# Design review: a nanobody against a carboxymuconolactone decarboxylase-like protein

Target, a bacterial carboxymuconolactone decarboxylase-like domain-containing protein: MDDLHEIFTVFKKDFPEIYQGHEALGKKIHEEGGPLPEKVRWLVKLAVSGACRHALALETHIVKARKAGATEAEIKHTLLLIIQTAGFPTFMEAYSTYKRMT

Starting nanobody (VHH): EVQLVESGGGVVQPGGSLRLSCAASGFTIRFYFLYWYRQAAGIERELIASIYQSGRTKYVDSVKGRFTISRDNSENTMYLQMNSLRAEDTGLYYCAALDADPSDFWQYTWYWGQGTLVTVSS

Predicted complex (target, then binder):
């Protein structure tokens, strides 16, 4: 079974210091990297994960955007912004993921 | 306060069925990766079923076709329907929830239940 938890467990076991460094970097970027409020950070991240075609990250980022107060209209608008930069087929994959979560 | 509480474990004969429940409080399960794990005596916990934030499900080969993971968002509860039980299914069954960002591991948090015992014996 290829599952997100199993992949993280294998990575953490094989490279514990790199895992800890990567986690610490993520925290620093989110908490110290600049003034963007939490909702904006998660909208930006879901646009990035959608554009990069990383479906599991996109699912998580949509959830975190919702928890941070993003409306469905804001999430859909964020996904639309993918079209002109990363292409319509890439947007459609991201939008398909979004629709499975509604 | 976040809690996961399993119930529905018990003693059953081979070929029998059980339905496990995992009631969540303090968070909304529909937005989490949700899992069932089991632990036989002397063995590490093994992942047996998952249901993703999108509703996709995955199973380990040994339970495919016999077990069904599901959730009821209105009751904030996850289930595991276990059919055609075998002696090797005996163990402590845990529910778990994960709120992870796979791209940078920030706020990568597991929530675990305390487990419910399933015994399959004649």
């Amino acid at each position: 079974m290829d599952d997100l938890h199993e992949i993280f467990t294998v990575f953490k076991k094989d490279f514990p210091e790199i895992y800890q460094g990567h986690e610490a970097l993520g925290k620093k970027i989110h908490e110290e990297g600049g003034p963007l409020p939490e909702k904006v950070r998660w909208l930006v991240k879901l646009a990035v994960s959608g554009a990069c075609r990383h479906a599991l990250a996109l699912e998580t980022h949509i959830v975190k955007a919702r928890k941070a107060g993003a409306t469905e209209a804001e999430i859909k608008h964020t996904l639309l912004l993918i079209i002109q930069t990363a292409g319509f087929p890439t947007f459609m994959e991201a939008y398909s993921t979004y629709k499975r979560m509604t | 306060e976040v809690q996961l509480v399993e119930s529905g474990g018990g003693v059953v004969q081979p070929g029998g069925s059980l339905r496990l429940s995992c009631a969540a409080s303090g968070f909304t399960i529909r937005f989490y990766f949700l899992y069932w794990y089991r632990q036989a005596a002397g063995i590490e916990r093994e992942l047996i079923a998952s249901i993703y934030q999108s509703g996709r499900t995955k199973y380990v080969d040994s339970v495919k076709g016999r077990f069904t993971i599901s959730r009821d968002n209105s009751e904030n509860t996850m289930y595991l329907q276990m059919n055609s039980l075998r002696a090797e299914d005996t163990g402590l069954y845990y529910c778990a929830a994960l709120d992870a960002d796979p791209s940078d591991f920030w706020q990568y948090t597991w929530y675990w239940g305390q487990g419910t015992l399933v015994t399959v014996s004649s």

The site is mostly helical and includes the target's N-terminus. In the starting design, the binder's CDR2 hydrogen-bonds to target Asp3, Glu59 and Thr60, while CDR1 meets target Leu56, Val63 and Lys67. CDR3 pairs its aspartates with target Lys45 and Lys64 and lays aromatic rings against target His5, Phe8 and the stretch from Tyr19 to Glu31.

All structures and binding outcomes here come from computation, and none from experiment. Residues are numbered sequentially along each chain, without an antibody numbering scheme. Each candidate changes one binder residue and is compared with the current lead, the best design up to that point.

## 1. Leu98 to Phe

Changing Leu98 to Phe in CDR3 weakens predicted binding. The leucine has no consistent contact with the target, and with phenylalanine the model cannot place the binder reliably. The larger ring may disturb the loop's shape, though no contact shows this. The starting design remains the current lead.

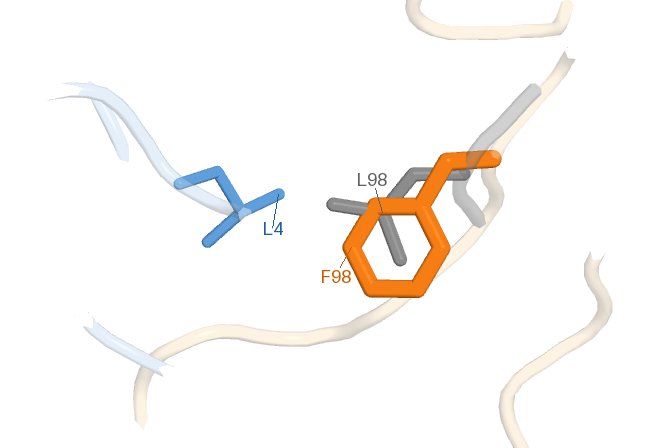
Leu98 to Phe near target Leu4, with the old side chain in gray, the new one in orange and the target in blue. In every panel, a dashed line is a polar contact in that particular model; the discussion ignores those that don't recur across predictions.

## 2. Arg56 to His

With Arg56 to His in CDR2, computed binding stays about level. The arginine forms a salt bridge with target Glu59 but also lies near the positive charge of target Arg100. Histidine keeps neither interaction, so the lost attraction and the relieved repulsion may roughly cancel. The change is not kept.

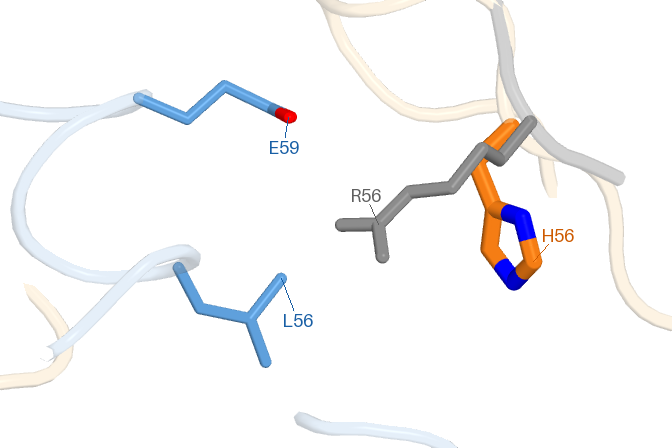
Arg56 to His, shown with target Leu56 and Glu59.

## 3. Ser54 to Ala

Ser54 to Ala in CDR2 comes out ahead in the prediction. Alanine gives up the serine's hydrogen bond to target Glu59, but still rests against that residue and now meets target Met101. Binder Tyr52 also gains a hydrogen bond to the backbone of target Leu4. A methyl group plausibly suits the neighboring methionine better than a hydroxyl does. This candidate becomes the current lead.

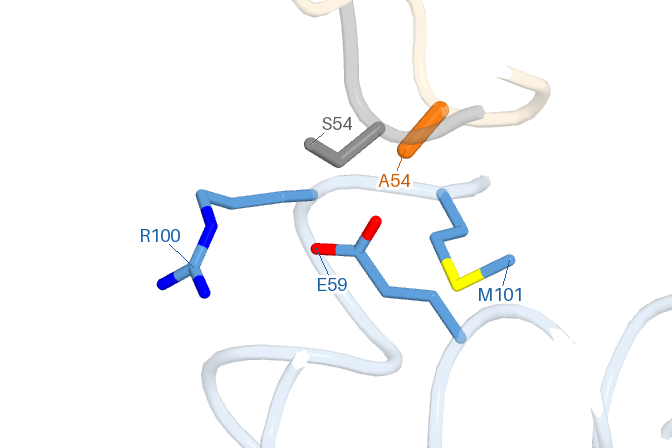
Ser54 to Ala beside target Glu59, Arg100 and Met101.

## 4. Ser50 to Phe

Computed binding goes down with Ser50 to Phe in CDR2. The serine hydrogen-bonds to target Asp3, whereas phenylalanine can only lean against it, and binder Tyr52 loses its own bond to that aspartate. The likely cost is covering a carboxylate while removing its polar partners.

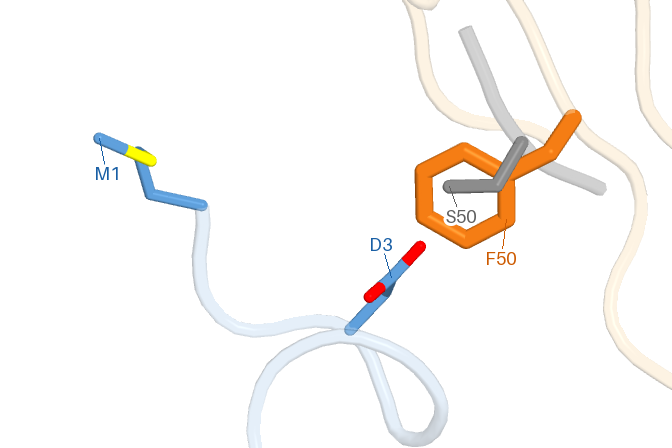
Ser50 to Phe, shown with target Met1 and Asp3.

## 5. Arg56 to Tyr

Arg56 to Tyr in CDR2 is predicted to diminish binding. The salt bridge to target Glu59 gives way to a glancing contact, and binder Tyr52 loses its bond to the backbone of target Leu4. Histidine shed the same salt bridge without penalty, so the bulkier ring or the disturbance at Tyr52 may matter more.

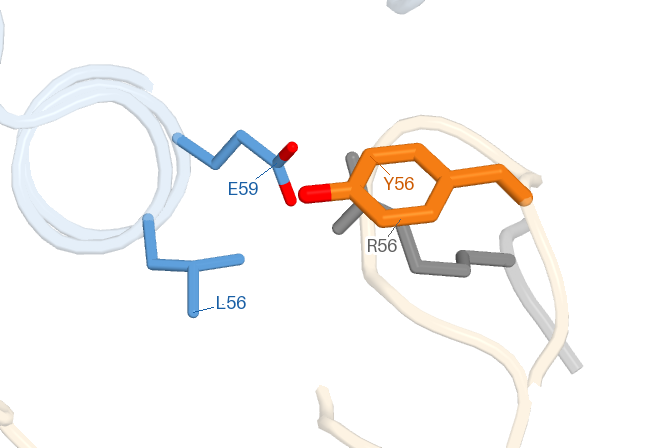
Arg56 to Tyr near target Leu56 and Glu59.

## 6. Ala100 to Glu

Ala100 to Glu in CDR3 makes the nanobody far less likely to bind, by the model. The alanine only grazes target Lys64, and the glutamate variant has no dependable placement. Despite the nearby lysine, there may be too little room for a larger, charged group between binder Asp99 and Asp101.

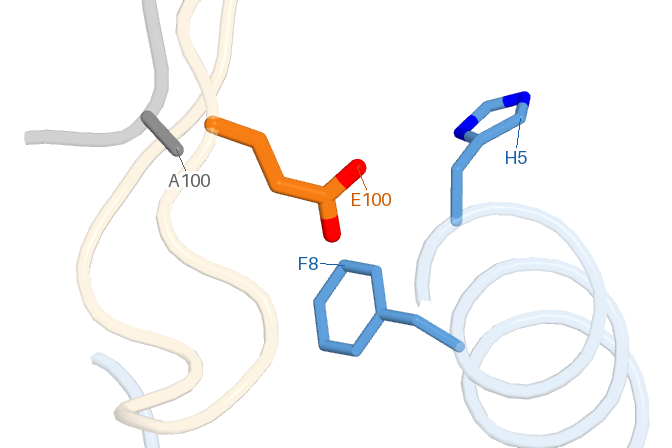
Ala100 to Glu, shown with target His5 and Phe8.

## 7. Asp101 to Glu

Predicted binding is weaker after Asp101 to Glu in CDR3. In the current lead, the aspartate just brushes target Trp42. Glutamate instead lies against target Leu4 and Leu56, with its backbone bonded to target Thr60. Binder Phe105 leaves target Phe8 and picks up target Trp42 and Lys64, suggesting that the extra methylene pushes the loop into a less favorable arrangement.

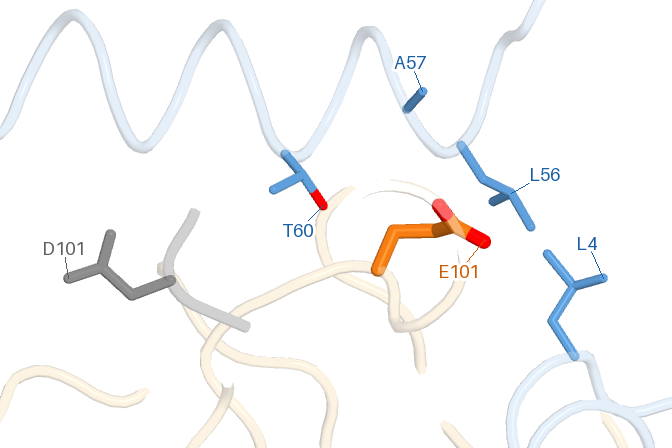
Asp101 to Glu with target Leu4, Leu56, Ala57 and Thr60, the old binder overlaid on the new pose.

## 8. Ser103 to Gly

Ser103 to Gly in CDR3 comes out behind in the prediction. Serine makes only slight contact with target His61, and glycine is similarly marginal against target Ala57 and His61. These contacts do not explain the drop; added loop flexibility is one possible cause.

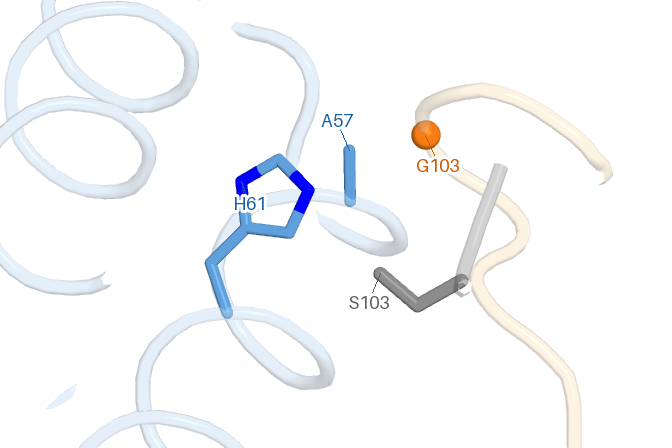
Ser103 to Gly with target Ala57 and His61, the old binder overlaid on the new pose.

## 9. Tyr35 to Thr

Computed binding falls sharply with Tyr35 to Thr in CDR1. The tyrosine sits against target His5, and with threonine the model finds no convincing complex. A short, branched side chain probably cannot fill the ring's space, whether against the target or within the nanobody.

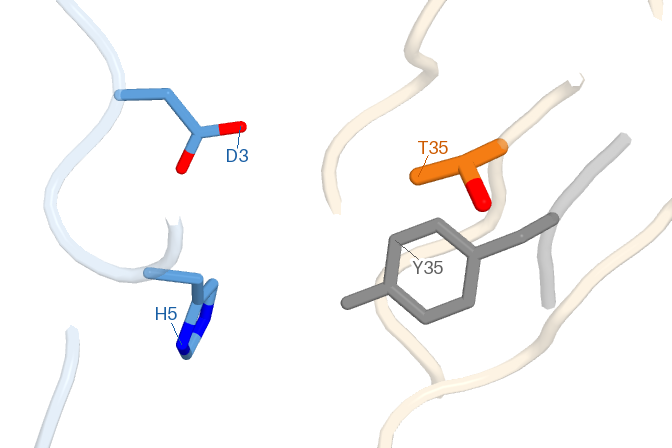
Tyr35 to Thr beside target Asp3 and His5.

## 10. Asp99 to Tyr

Asp99 to Tyr in CDR3 leaves predicted binding much weaker. The aspartate forms a salt bridge with target Lys64, while the tyrosine variant cannot be positioned with any certainty. Lost charge pairing and added bulk may both contribute.

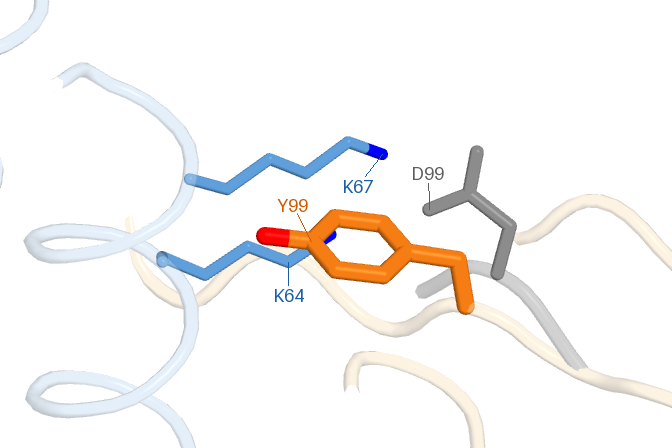
Asp99 to Tyr with target Lys64 and Lys67, the variant overlaid on the earlier design's pose.

## 11. Ser103 to Arg

Changing Ser103 to Arg in CDR3 lowers computed binding. Where serine skims target His61, arginine reaches target Leu4 and Phe8 and bonds through its backbone to target His22. Binder Gln53 gains contacts too, but the links from binder Asp99 to target Lys64 and binder Tyr32 to target Lys67 disappear. Taken with the glycine result, this suggests that the loop prefers a small side chain to either a long one or none.

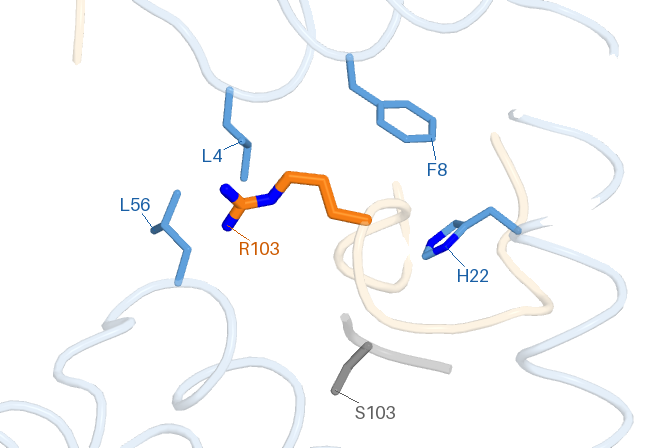
Ser103 to Arg with target Leu4, Phe8, His22 and Leu56, the old binder overlaid on the new pose.

## 12. Ala100 to Asp

Ala100 to Asp in CDR3 comes out far behind in the prediction. Alanine's light contact with target Lys64 gives way to a complex the model cannot settle on. Both acids fare badly despite their different lengths, so the position seems intolerant of negative charge, extra volume or both.

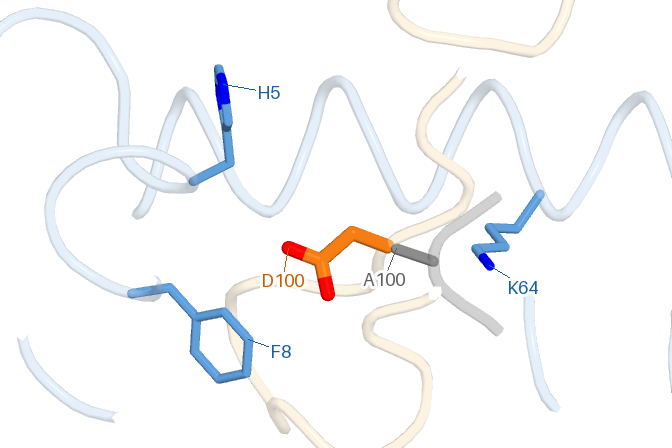
Ala100 to Asp near target His5, Phe8 and Lys64.

## 13. Tyr59 to Met

Predicted binding is essentially unchanged by Tyr59 to Met in CDR2. Either side chain only just reaches target Met1, as would fit a peripheral position. A new contact between binder Phe31 and target Arg66 brings no evident benefit, and the current lead keeps its tyrosine.

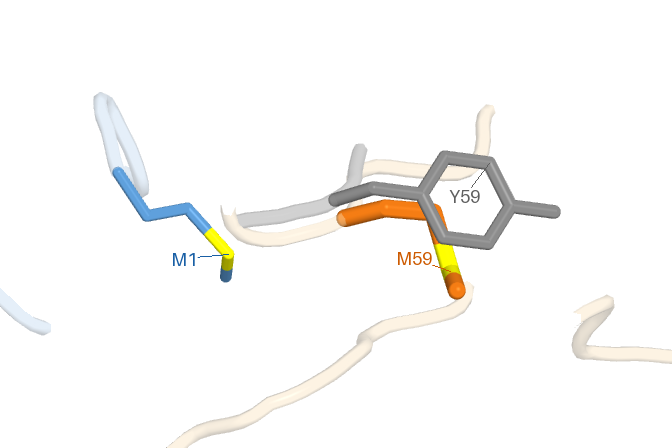
Tyr59 to Met beside target Met1.

## 14. Tyr52 to Arg

Tyr52 to Arg in CDR2 is predicted to diminish binding greatly. The tyrosine lies against target Asp3 and Leu4, hydrogen-bonding to the former and to the backbone of the latter. Arginine could in principle pair with the aspartate, yet no trustworthy pose emerges. The ring's shape and hydroxyl appear to count for more than opposite charge.

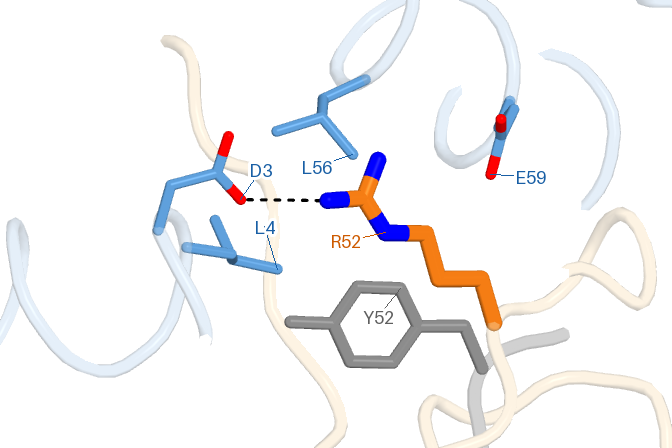
Tyr52 to Arg, shown with target Asp3, Leu4, Leu56 and Glu59.

## 15. Trp110 to Ile

Computed binding goes up with Trp110 to Ile in CDR3. Both residues rest on target His5, so the contact differences lie elsewhere. Binder Phe33 meets target Leu4, binder Pro102 meets target Leu56, and binder Tyr35 hydrogen-bonds to target Asp3, although binder Tyr32 loses its bond to target Lys67. The smaller hydrophobic side chain may let the surrounding interface seat better. This becomes the current lead, with Ala54 retained.

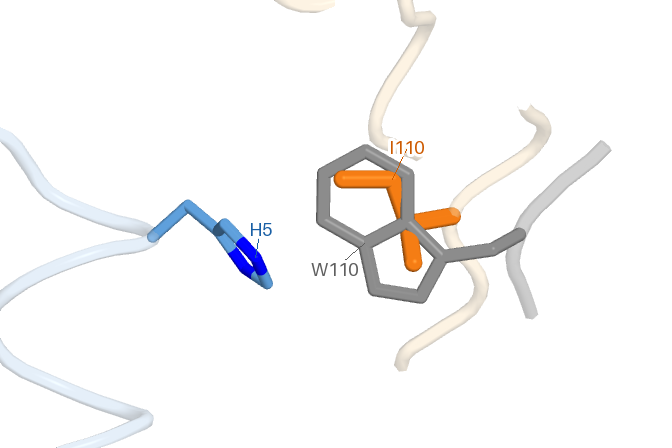
Trp110 to Ile beside target His5.

## 16. Gln53 to Ile

Gln53 to Ile in CDR2 makes predicted binding much stronger. Glutamine hydrogen-bonds to target Thr60 and touches target Val63. Isoleucine drops that bond but fits against target Glu59, Val63 and Met101, with its backbone bonded to Glu59. The backbone of binder Ala100 now bonds to target Thr60, and binder Trp112 reaches target His5. A branched hydrocarbon probably matches the valine and methionine surface better than an amide. The change joins Ala54 and Ile110 in the current lead.

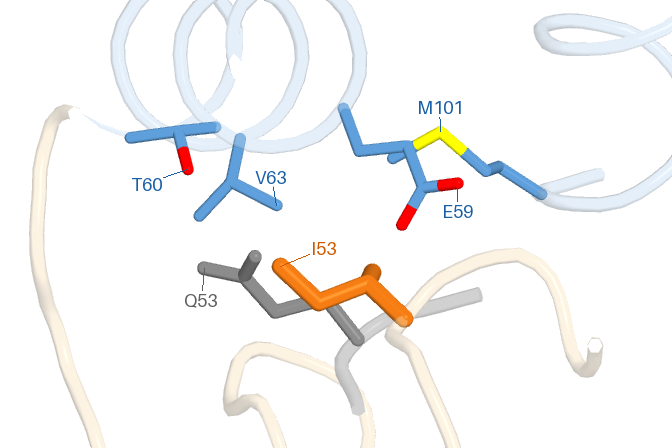
Gln53 to Ile among target Glu59, Thr60, Val63 and Met101.

## 17. Ile110 to His

With Ile110 to His in CDR3, the model rates the nanobody far less likely to bind. Histidine still contacts target His5. Some contacts return elsewhere, but binder Asp99 loses its salt bridge to target Lys64, and binder Ala100 its backbone bond to target Thr60. Isoleucine outperforms both histidine and tryptophan, which suggests a preference for an aliphatic side chain over a ring.

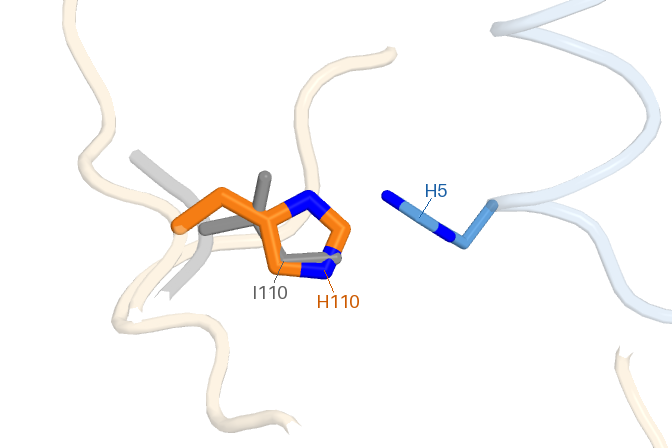
Ile110 to His beside target His5.

## 18. Phe33 to Asn

Phe33 to Asn in CDR1 brings computed binding down. The phenylalanine spans target Leu4, Leu56 and Glu59, while asparagine scarcely reaches the glutamate. Binder Pro102 also loses contact with target Leu56. A small polar residue likely leaves the two leucines poorly covered.

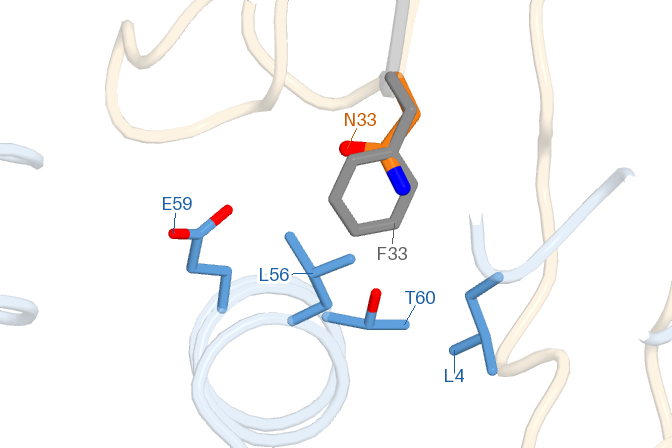
Phe33 to Asn, shown with target Leu4, Leu56, Glu59 and Thr60.

## 19. Tyr52 to His

Predicted binding is far weaker after Tyr52 to His in CDR2. In the current lead, tyrosine hydrogen-bonds to target Asp3 and lies against target Leu56. Histidine does neither and contacts target Glu59 instead, while binder Ile53 loses its hold on that glutamate. As with arginine, the replacement seems unable to supply tyrosine's combination of reach, flat surface and hydroxyl.

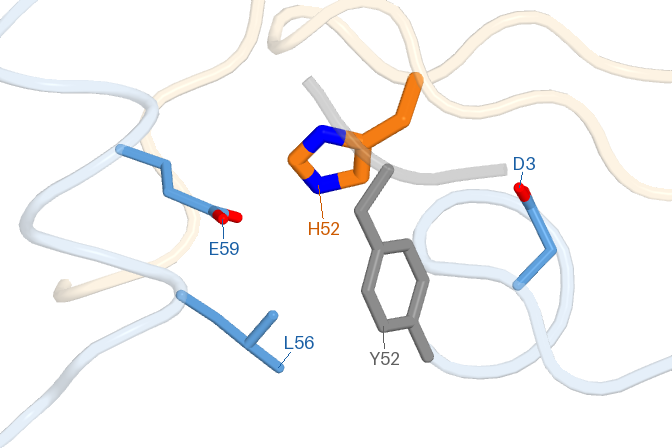
Tyr52 to His near target Asp3, Leu56 and Glu59.

## The resulting design

Candidate 16 is the best overall, carrying Gln53 to Ile, Ser54 to Ala and Trp110 to Ile. It comes out far ahead of the start in the prediction, and its interface is modelled with confidence.

Final sequence: EVQLVESGGGVVQPGGSLRLSCAASGFTIRFYFLYWYRQAAGIERELIASIYIAGRTKYVDSVKGRFTISRDNSENTMYLQMNSLRAEDTGLYYCAALDADPSDFWQYTIYWGQGTLVTVSS

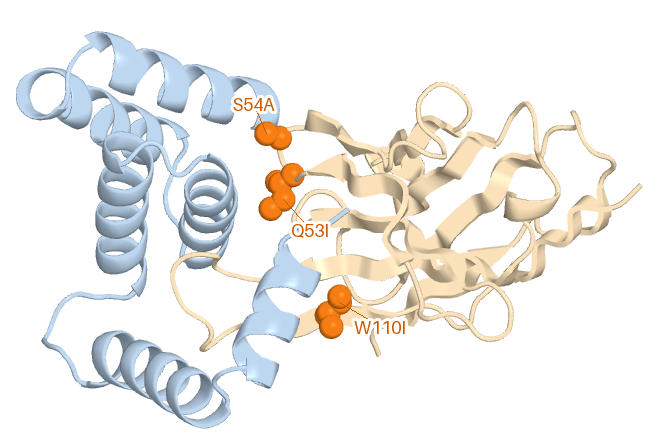
The whole final complex, with the target in pale blue, the binder in pale orange and the side chains that differ from the start as orange spheres.

## What this target wants from a binder

The predictions favor nonpolar side chains at binder positions 53 and 54, with isoleucine against target Val63 and Met101 and alanine beside it. They also favor Phe33 over target Leu4 and Leu56, and isoleucine at binder position 110 against target His5. Target Asp3 is best served by the hydroxyls of binder Tyr35, Ser50 and Tyr52, and every replacement tried at those positions lowers computed binding.

In CDR3, the model prefers Asp99 paired with target Lys64, a small neutral Ala100, aspartate over glutamate at 101, and the original Leu98 and Ser103. Binder Asp101 and Asp104 pair with target Lys45 in the final complex, while binder Phe105, Trp106 and Tyr108 provide aromatic packing, although positions 104 to 108 are untested. Binder positions 56 and 59 allow some latitude, accepting histidine and methionine respectively with no predicted gain.

The predictions argue against acids at binder position 100, bulky rings at 50, 98 or 99, tyrosine at 56, and histidine at 52 or 110. They also disfavor adding a charge merely because an opposite one lies nearby. What they reward is a close nonpolar fit that preserves the polar links to target Asp3 and Lys64.